Side-chain swaps in a minibinder against GTP cyclohydrolase 1 feedback regulatory protein

The target is GTP cyclohydrolase 1 feedback regulatory protein from Neoptera, a group of winged insects, and the sequence used may represent a single domain.

Target sequence: MSQSGNTCVGKLASVINDESYYYVGVKASPFATDCVVFGLNSDEILALSKRFPNSGSDVMNGTMIKGPPFSIINALAELGYRVICSTGEAEILWTLQREL

Starting 94-residue minibinder: SRLAEALLEQVNERLRTYRPLREIFREAIEEAGGDAKKIAERVEEKMKGLSMSRQIFEGYVFESVIEKAARALGLSEAEELRKAFRELAERLPQ

This is the structural model for those sequences.
């Protein structure tokens, strides 16, 4: 398993501590004007939709949020998330973690 | 109190995945009882450790928790609850 060809080193081999965590992913090119966000619950989608109008539609197992990636990452930080890793070059997946 | 019970029910359901905010509400309700204005004041004070903007609060807290709790209350209590938390939201930064 440790030799996966698409190695997201941010997928930790072990949880660093035993606290409960929740994870979401933001996927976009670095200069995109919208992102697909994975893992959001309905309450989080509602919160983001207030800041990013015309957002919340389902797109291939994720949620379309109309904003550039770091604007969305900063909004997720207000919900308690922090980026723990990223992978990709032309299209990046940022993985974010918050405590439950 | 009916207000405190309705609010706590929605806090437990809607904030189940964000413990720090859930605990802020639980503590505020415990300290203030069923007084919507006092609950909101306690929540606002305890939220000073969070960086939550008005827009995020409106979606994540007001429309998900407050509005659903208000719908379980009589007209007078519902309006007290909405007013208290609308005023809190207005004091948050954009």
């Amino acid at each position: 398993m440790s030799q996966s060809g698409n190695t997201c080193v941010g997928k930790l081999a072990s949880v660093i501590n035993d606290e409960s965590y929740y994870y979401v992913g933001v996927k976009a090119s670095p200069f995109a004007t919208d992102c697909v966000v994975f893992g959001l619950n309905s309450d989080e989608i509602l919160a983001l939709s207030k800041r990013f109008p015309n957002s919340g539609s389902d797109v291939m197992n994720g949620t379309m949020i109309k904003g550039p990636p770091f604007s969305i990452i900063n909004a997720l930080a207000e919900l308690g998330y922090r980026v723990i890793c990223s992978t990709g070059e032309a299209e990046i997946l940022w993985t974010l973690q918050r405590e439950l | 109190s009916r207000l405190a019970e309705a609010l706590l029910e929605q806090v437990n359901e809607r904030l189940r995945t964000y413990r720090p905010l859930r605990e802020i509400f639980r503590e505020a309700i415990e300290e203030a009882g069923g007084d919507a204005k006092k609950i909101a004041e306690r929540v606002e004070e305890k939220m000073k450790g969070l960086s939550m903007s008005r827009q995020i609060f409106e979606g994540y807290v007001f429309e998900s928790v407050i509005e659903k709790a208000a719908r379980a209350l009589g007209l007078s209590e519902a309006e007290e609850l909405r007013k208290a938390f609308r005023e809190l939201a207005e004091r948050l930064p954009q």

The target's site combines a helical surface, where Leu46, Ala47 and Leu79 lie among the charged Asp43, Glu44, Lys50, Arg51 and Glu78, with a strand carrying Arg98 and Glu99, followed by Leu100. All structures and binding effects described here are inferred by computation, not observed. Each round makes swaps in the binder and is compared with the best design so far, called the reference.

1. R14H/Y18S changes Arg14, in the binder's first helix, which forms a salt bridge with target Asp43, and loop residue Tyr18, which rests on target Leu79, Gly80 and Arg98. The modelled interface improves, and this design becomes the reference. His14 hydrogen-bonds to Asp43, while Ser18 only grazes Leu79. Binder Thr17 trades its hydrogen bonds with target Arg98 for one with Glu44, and binder Arg16 bonds to Arg98 through the backbone. Smaller side chains may let the loop settle differently.

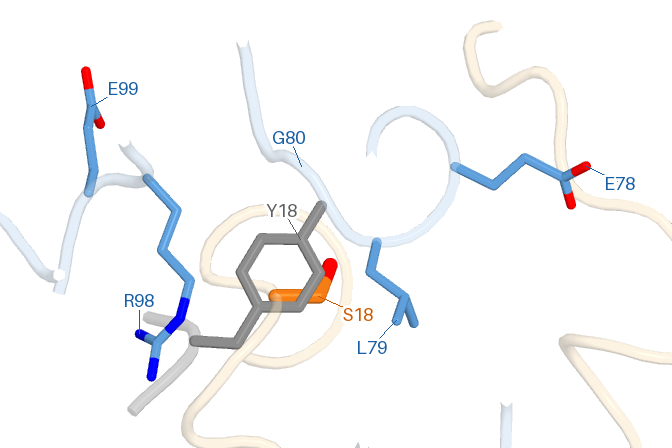
Y18S beside target Leu79, Gly80 and Arg98, with the old side chain gray, the new one orange and target residues blue. Dashes in these pictures mark polar contacts in a single prediction; the description keeps to bonds found in a majority of the models.

2. T17D/I56W replaces loop residue Thr17, hydrogen-bonded to target Asn41 and Glu44, and Ile56 of the fourth helix, packed against target Arg51, Glu78 and Leu79. The pair is expected to hurt severely. No reliable pose emerges. Aspartate could repel Glu44, and tryptophan may be too bulky for the space isoleucine fills.

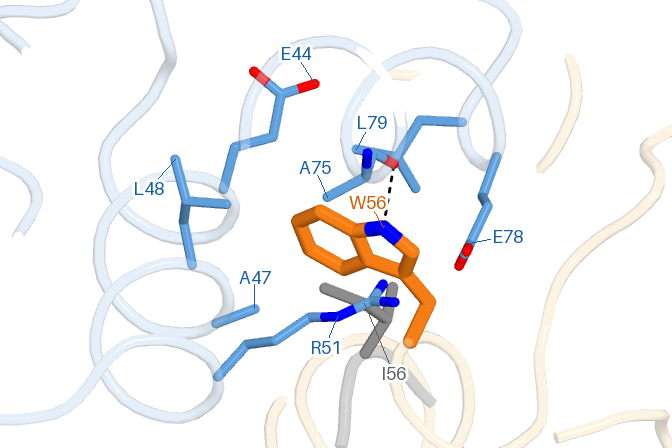
I56W among target Ala47, Arg51, Glu78 and Leu79.

3. E13Q/G59N alters first-helix Glu13, which brushes target Asp43, and fourth-helix Gly59, which lies lightly against target Leu46, Ala47 and Lys50. Binding is predicted to weaken greatly. The binder cannot be placed with confidence, perhaps because the helices approach too closely at position 59 to admit asparagine.

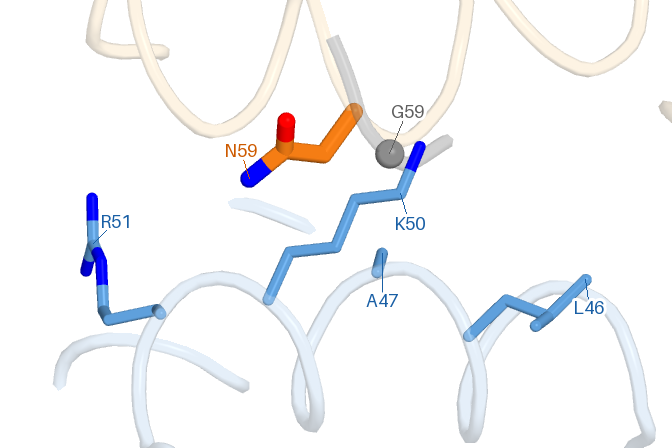
G59N facing target Leu46, Ala47 and Lys50.

4. S53M/I56E exchanges loop residue Ser53, hydrogen-bonded to target Arg51 and Glu78, and Ile56, which packs on those two and Leu79. The modelled interface deteriorates sharply, leaving no dependable arrangement. Methionine lacks serine's hydroxyl, and glutamate would bring a negative charge against Glu78 and the nonpolar Leu79. Either could be responsible.

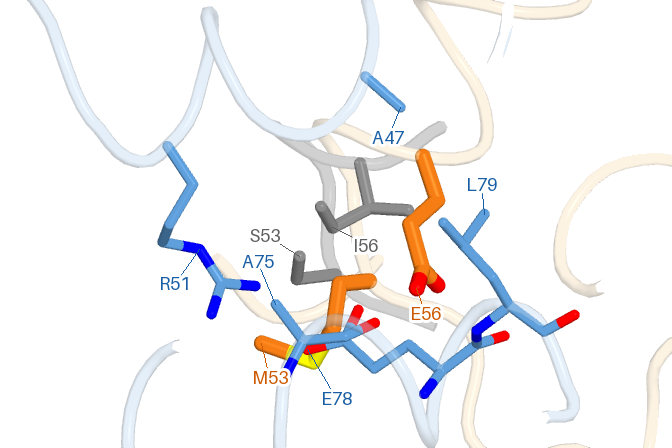
S53M/I56E overlaid on the reference pose, near target Arg51, Glu78 and Leu79.

5. E13Q/Y60H combines the swap at Glu13, on the fringe of target Asp43, with one at fourth-helix Tyr60, which covers target Asp43, Ala47 and Leu79. A large loss of binding is predicted. The placement becomes uncertain, possibly because the smaller, more polar histidine ring shields Ala47 and Leu79 poorly.

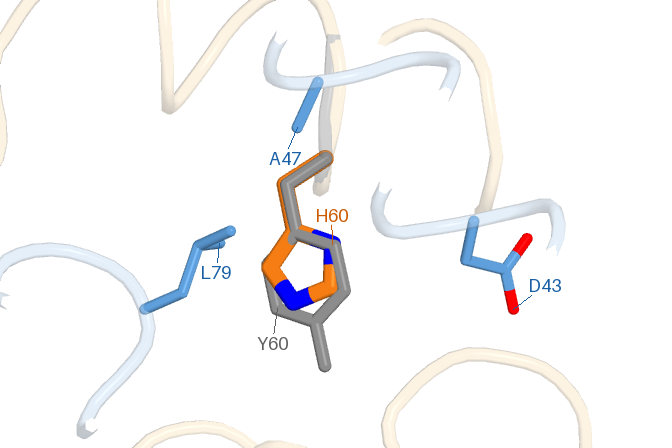
Y60H beside target Asp43, Ala47 and Leu79.

6. R16Q/R19K changes loop residue Arg16, linked to target Arg98 by a backbone hydrogen bond, and second-helix Arg19, which bonds to the backbone of target Leu100. The pair is predicted to strengthen binding and enters the reference. Gln16 keeps the backbone bond, and Lys19 forms a salt bridge with target Glu99. That bridge may account for the gain, as may the removal of a positive charge near Arg98.

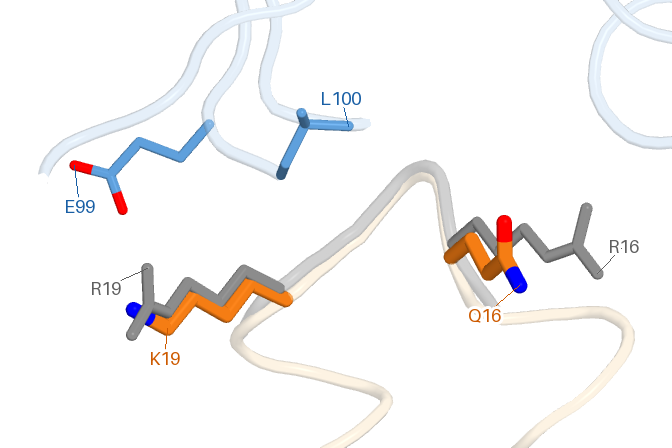
R16Q/R19K with target Glu99 and Leu100.

7. E13K/Y60T reverses the charge of Glu13, which skims target Asp43, and shortens Tyr60, which lies across target Asp43, Ala47 and Leu79. This is expected to hurt considerably. Lys13 finds no lasting partner, and Thr60 scarcely reaches Ala47 and Leu79. Binder His14 and Thr17 also lose contacts, suggesting that the tyrosine ring helps seat neighbouring parts of the binder.

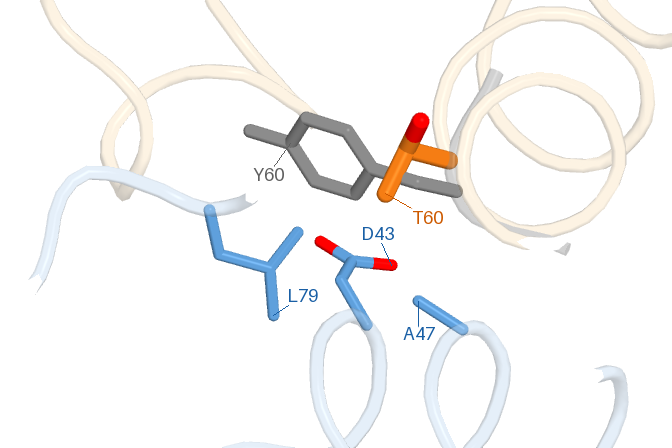
Y60T opposite target Asp43, Ala47 and Leu79.

8. E63N/S64H replaces two fourth-helix residues: Glu63, salt-bridged to target Lys50, and Ser64, hydrogen-bonded to target Asp43. The modelled interface deteriorates badly. With no trustworthy pose, the cause can only be inferred: asparagine cannot preserve the charge pair, and histidine may crowd the target helix.

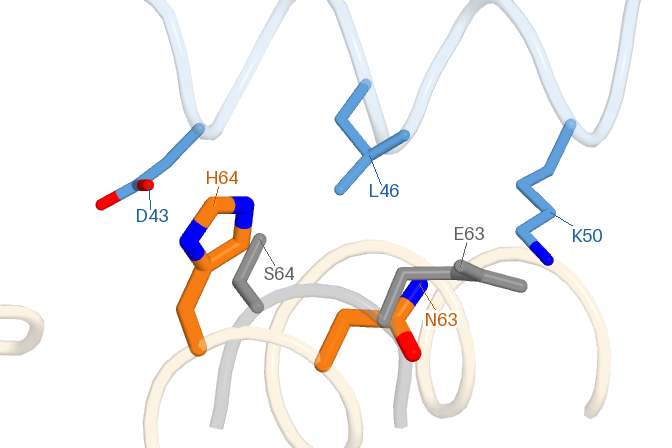
E63N/S64H near target Asp43, Leu46 and Lys50.

9. Q16Y/E58Q changes Gln16, with its backbone bond to target Arg98, and fourth-helix Glu58, which has no persistent target contact. The swaps are predicted to weaken binding. Tyr16 loses the bond and just reaches target Leu100, while Gln58 packs against target Lys50. Binder Thr17 leaves target Glu44 and Leu79 for Leu100 and a backbone bond with Arg98. This partly restores the starting loop arrangement, which appears less favourable.

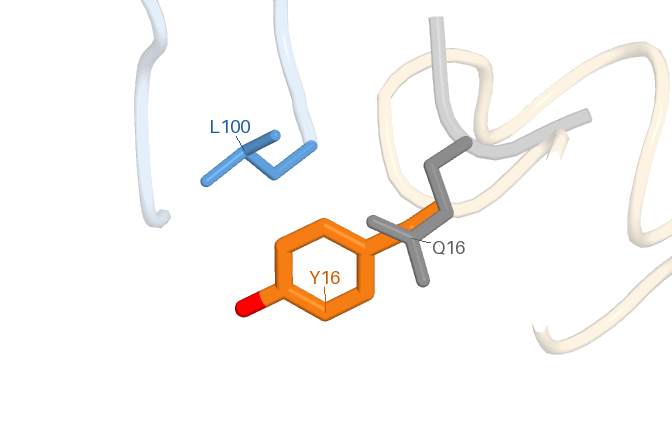
Q16Y next to target Leu100.

10. S53K/Y60D substitutes Ser53, the hydrogen-bond partner of target Arg51 and Glu78, and Tyr60, in contact with target Asp43, Ala47 and Leu79. Predicted binding weakens steeply, and no convincing complex forms. Lysine might complement Glu78 but could repel Arg51, while aspartate removes the ring and sets a like charge near Asp43.

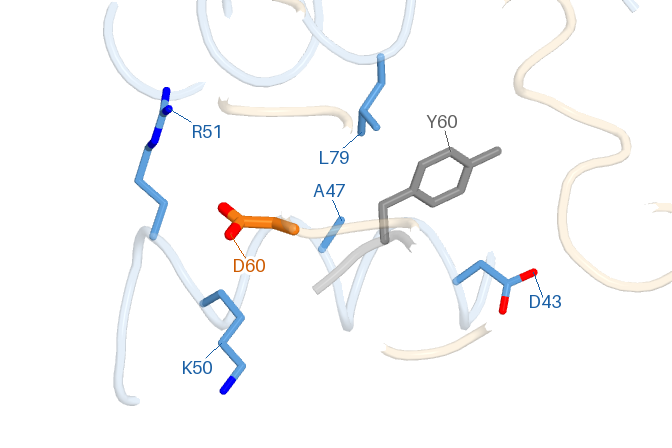
Y60D superimposed on the reference pose, with target Asp43, Ala47 and Leu79.

11. M52L/Y60Q alters loop residue Met52, in faint contact with target Glu78 and Leu79, along with Tyr60, which sits on target Asp43, Ala47 and Leu79. The combination is expected to hurt greatly, and the binder's position is unresolved. Since the swap at 52 is conservative and peripheral, lost aromatic packing is the likelier cause.

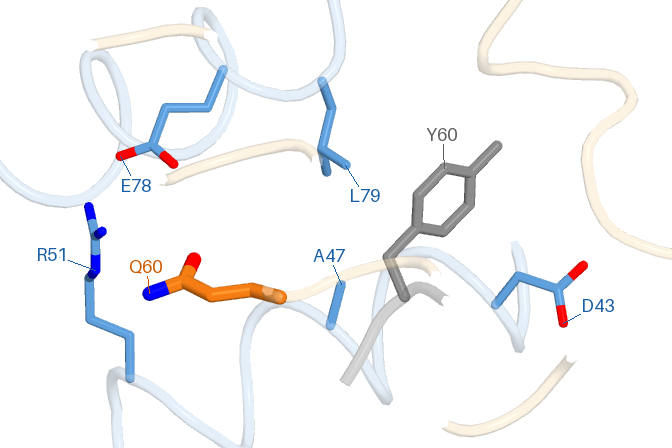
Y60Q placed on the reference pose, near target Asp43, Ala47 and Leu79.

12. I56A/E63Q trims Ile56, nestled against target Arg51, Glu78 and Leu79, and neutralises Glu63, the partner of target Lys50. The modelled interface deteriorates heavily. No credible pose remains. Alanine probably leaves a gap over Leu79, and glutamine matches glutamate's shape without its charge.

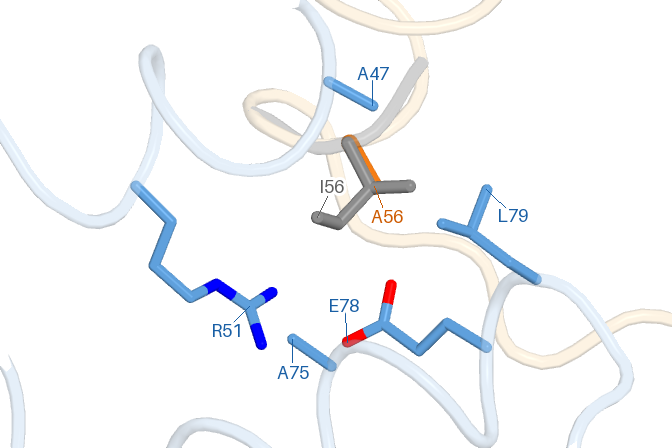
I56A overlaid on the reference pose, among target Arg51, Glu78 and Leu79.

13. S18A/S64D changes Ser18, which hardly contacts target Leu79, and Ser64, which hydrogen-bonds to target Asp43. Binding is predicted to be much weaker. The binder finds no well-defined position, plausibly because a larger, acidic side chain at 64 clashes with and repels Asp43.

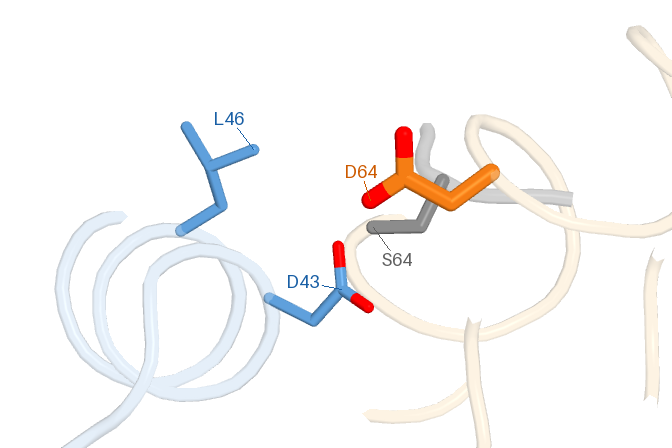
S64D beside target Asp43 and Leu46.

14. H14A/Q16R removes the ring of His14, which packs against and hydrogen-bonds to target Asp43, and restores arginine at Gln16, backbone-bonded to target Arg98. The pair is expected to hurt substantially, and no reliable complex results. Arg16 was tolerated in earlier references, so the lost histidine contact is the stronger suspect.

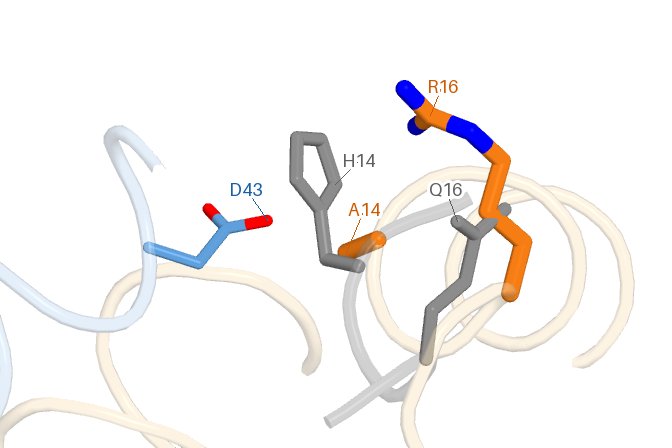
H14A/Q16R with target Asp43.

15. K19R/S64G changes Lys19, salt-bridged to target Glu99, and Ser64, hydrogen-bonded to target Asp43. The modelled interface improves greatly, making this the new reference. Arg19 holds both the Glu99 bridge and a hydrogen bond to the backbone of target Leu100. Gly64 gives up its bond and grazes target Leu46, and binder Tyr60 no longer packs on Asp43. Glycine may allow a closer fit while arginine's branched tip serves two partners, but their contributions cannot be separated.

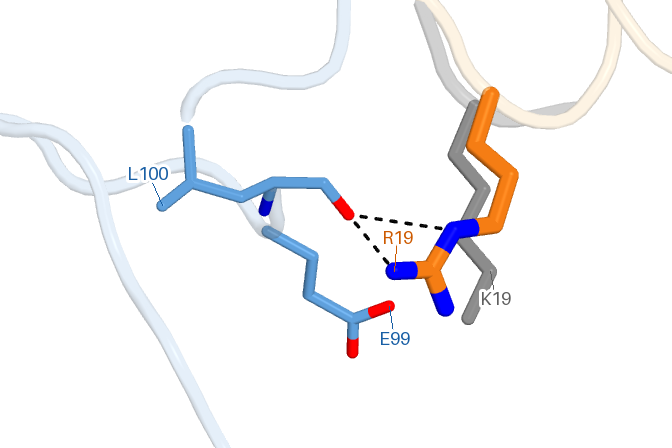
K19R with target Glu99 and Leu100.

16. E13Q/Q55L alters Glu13, at the edge of target Asp43, and fourth-helix Gln55, which packs on target Lys50 and Arg51 and hydrogen-bonds to the latter. The swaps are predicted to weaken binding markedly. Gln13 keeps its faint contact, whereas Leu55 retains only packing on Arg51. Binder Glu63 loses target Leu46, although Tyr60 regains Asp43. The missing amide is a likely cause, but every design altered at 13 fares poorly, so that swap may share the blame.

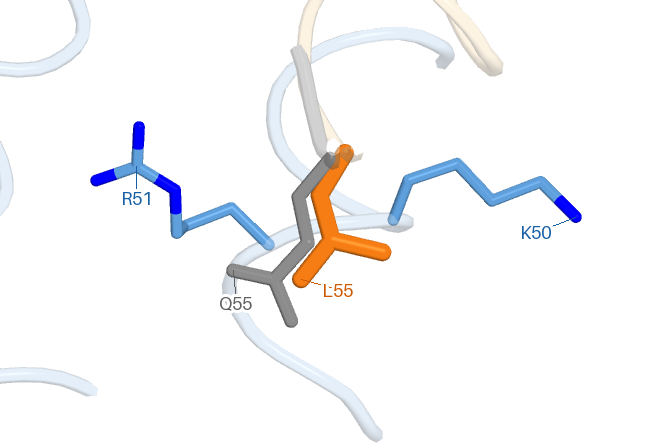
Q55L against target Lys50 and Arg51.

The best design overall comes from round 15. It carries R14H/R16Q/Y18S/S64G, with position 19 returned to arginine, and is predicted to bind far more strongly than the start, through a confidently modelled interface.

Final sequence: SRLAEALLEQVNEHLQTSRPLREIFREAIEEAGGDAKKIAERVEEKMKGLSMSRQIFEGYVFEGVIEKAARALGLSEAEELRKAFRELAERLPQ

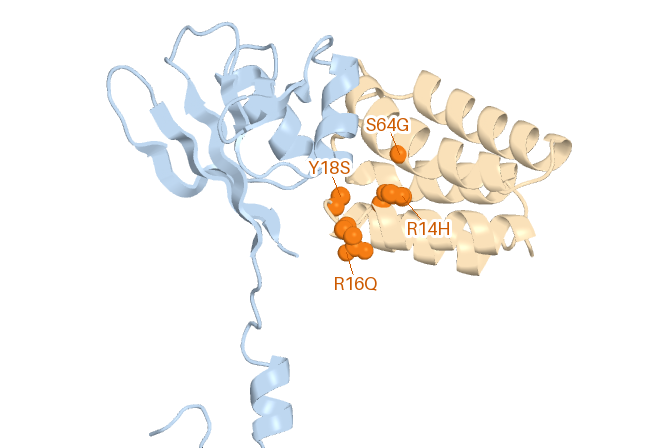
The final complex, with the target pale blue, the binder pale orange and side chains that differ from the start as orange spheres.

Because all swaps came in pairs, preferences at single positions remain inferences. The predictions favour a nonpolar centre, with the binder's medium-sized Ile56 and aromatic Tyr60 covering target Leu79 and Ala47. Around it, they favour matched polar partners: a small hydroxyl at binder position 53 for target Arg51 and Glu78, an amide at 55 for Arg51, and an acid at 63 for Lys50. In the binder's other contact segment, His14 suits target Asp43, Thr17 suits Glu44, and Arg19 reaches Glu99 and Leu100, alongside a small residue at 18 and glutamine at 16. Glycine appears to suit positions 59 and 64, next to the target helix. The changes to avoid, on these predictions, are added bulk at those glycines, a much larger, smaller or charged residue at 56, loss of the tyrosine at 60, and new acids facing target Asp43, Glu44 or Glu78.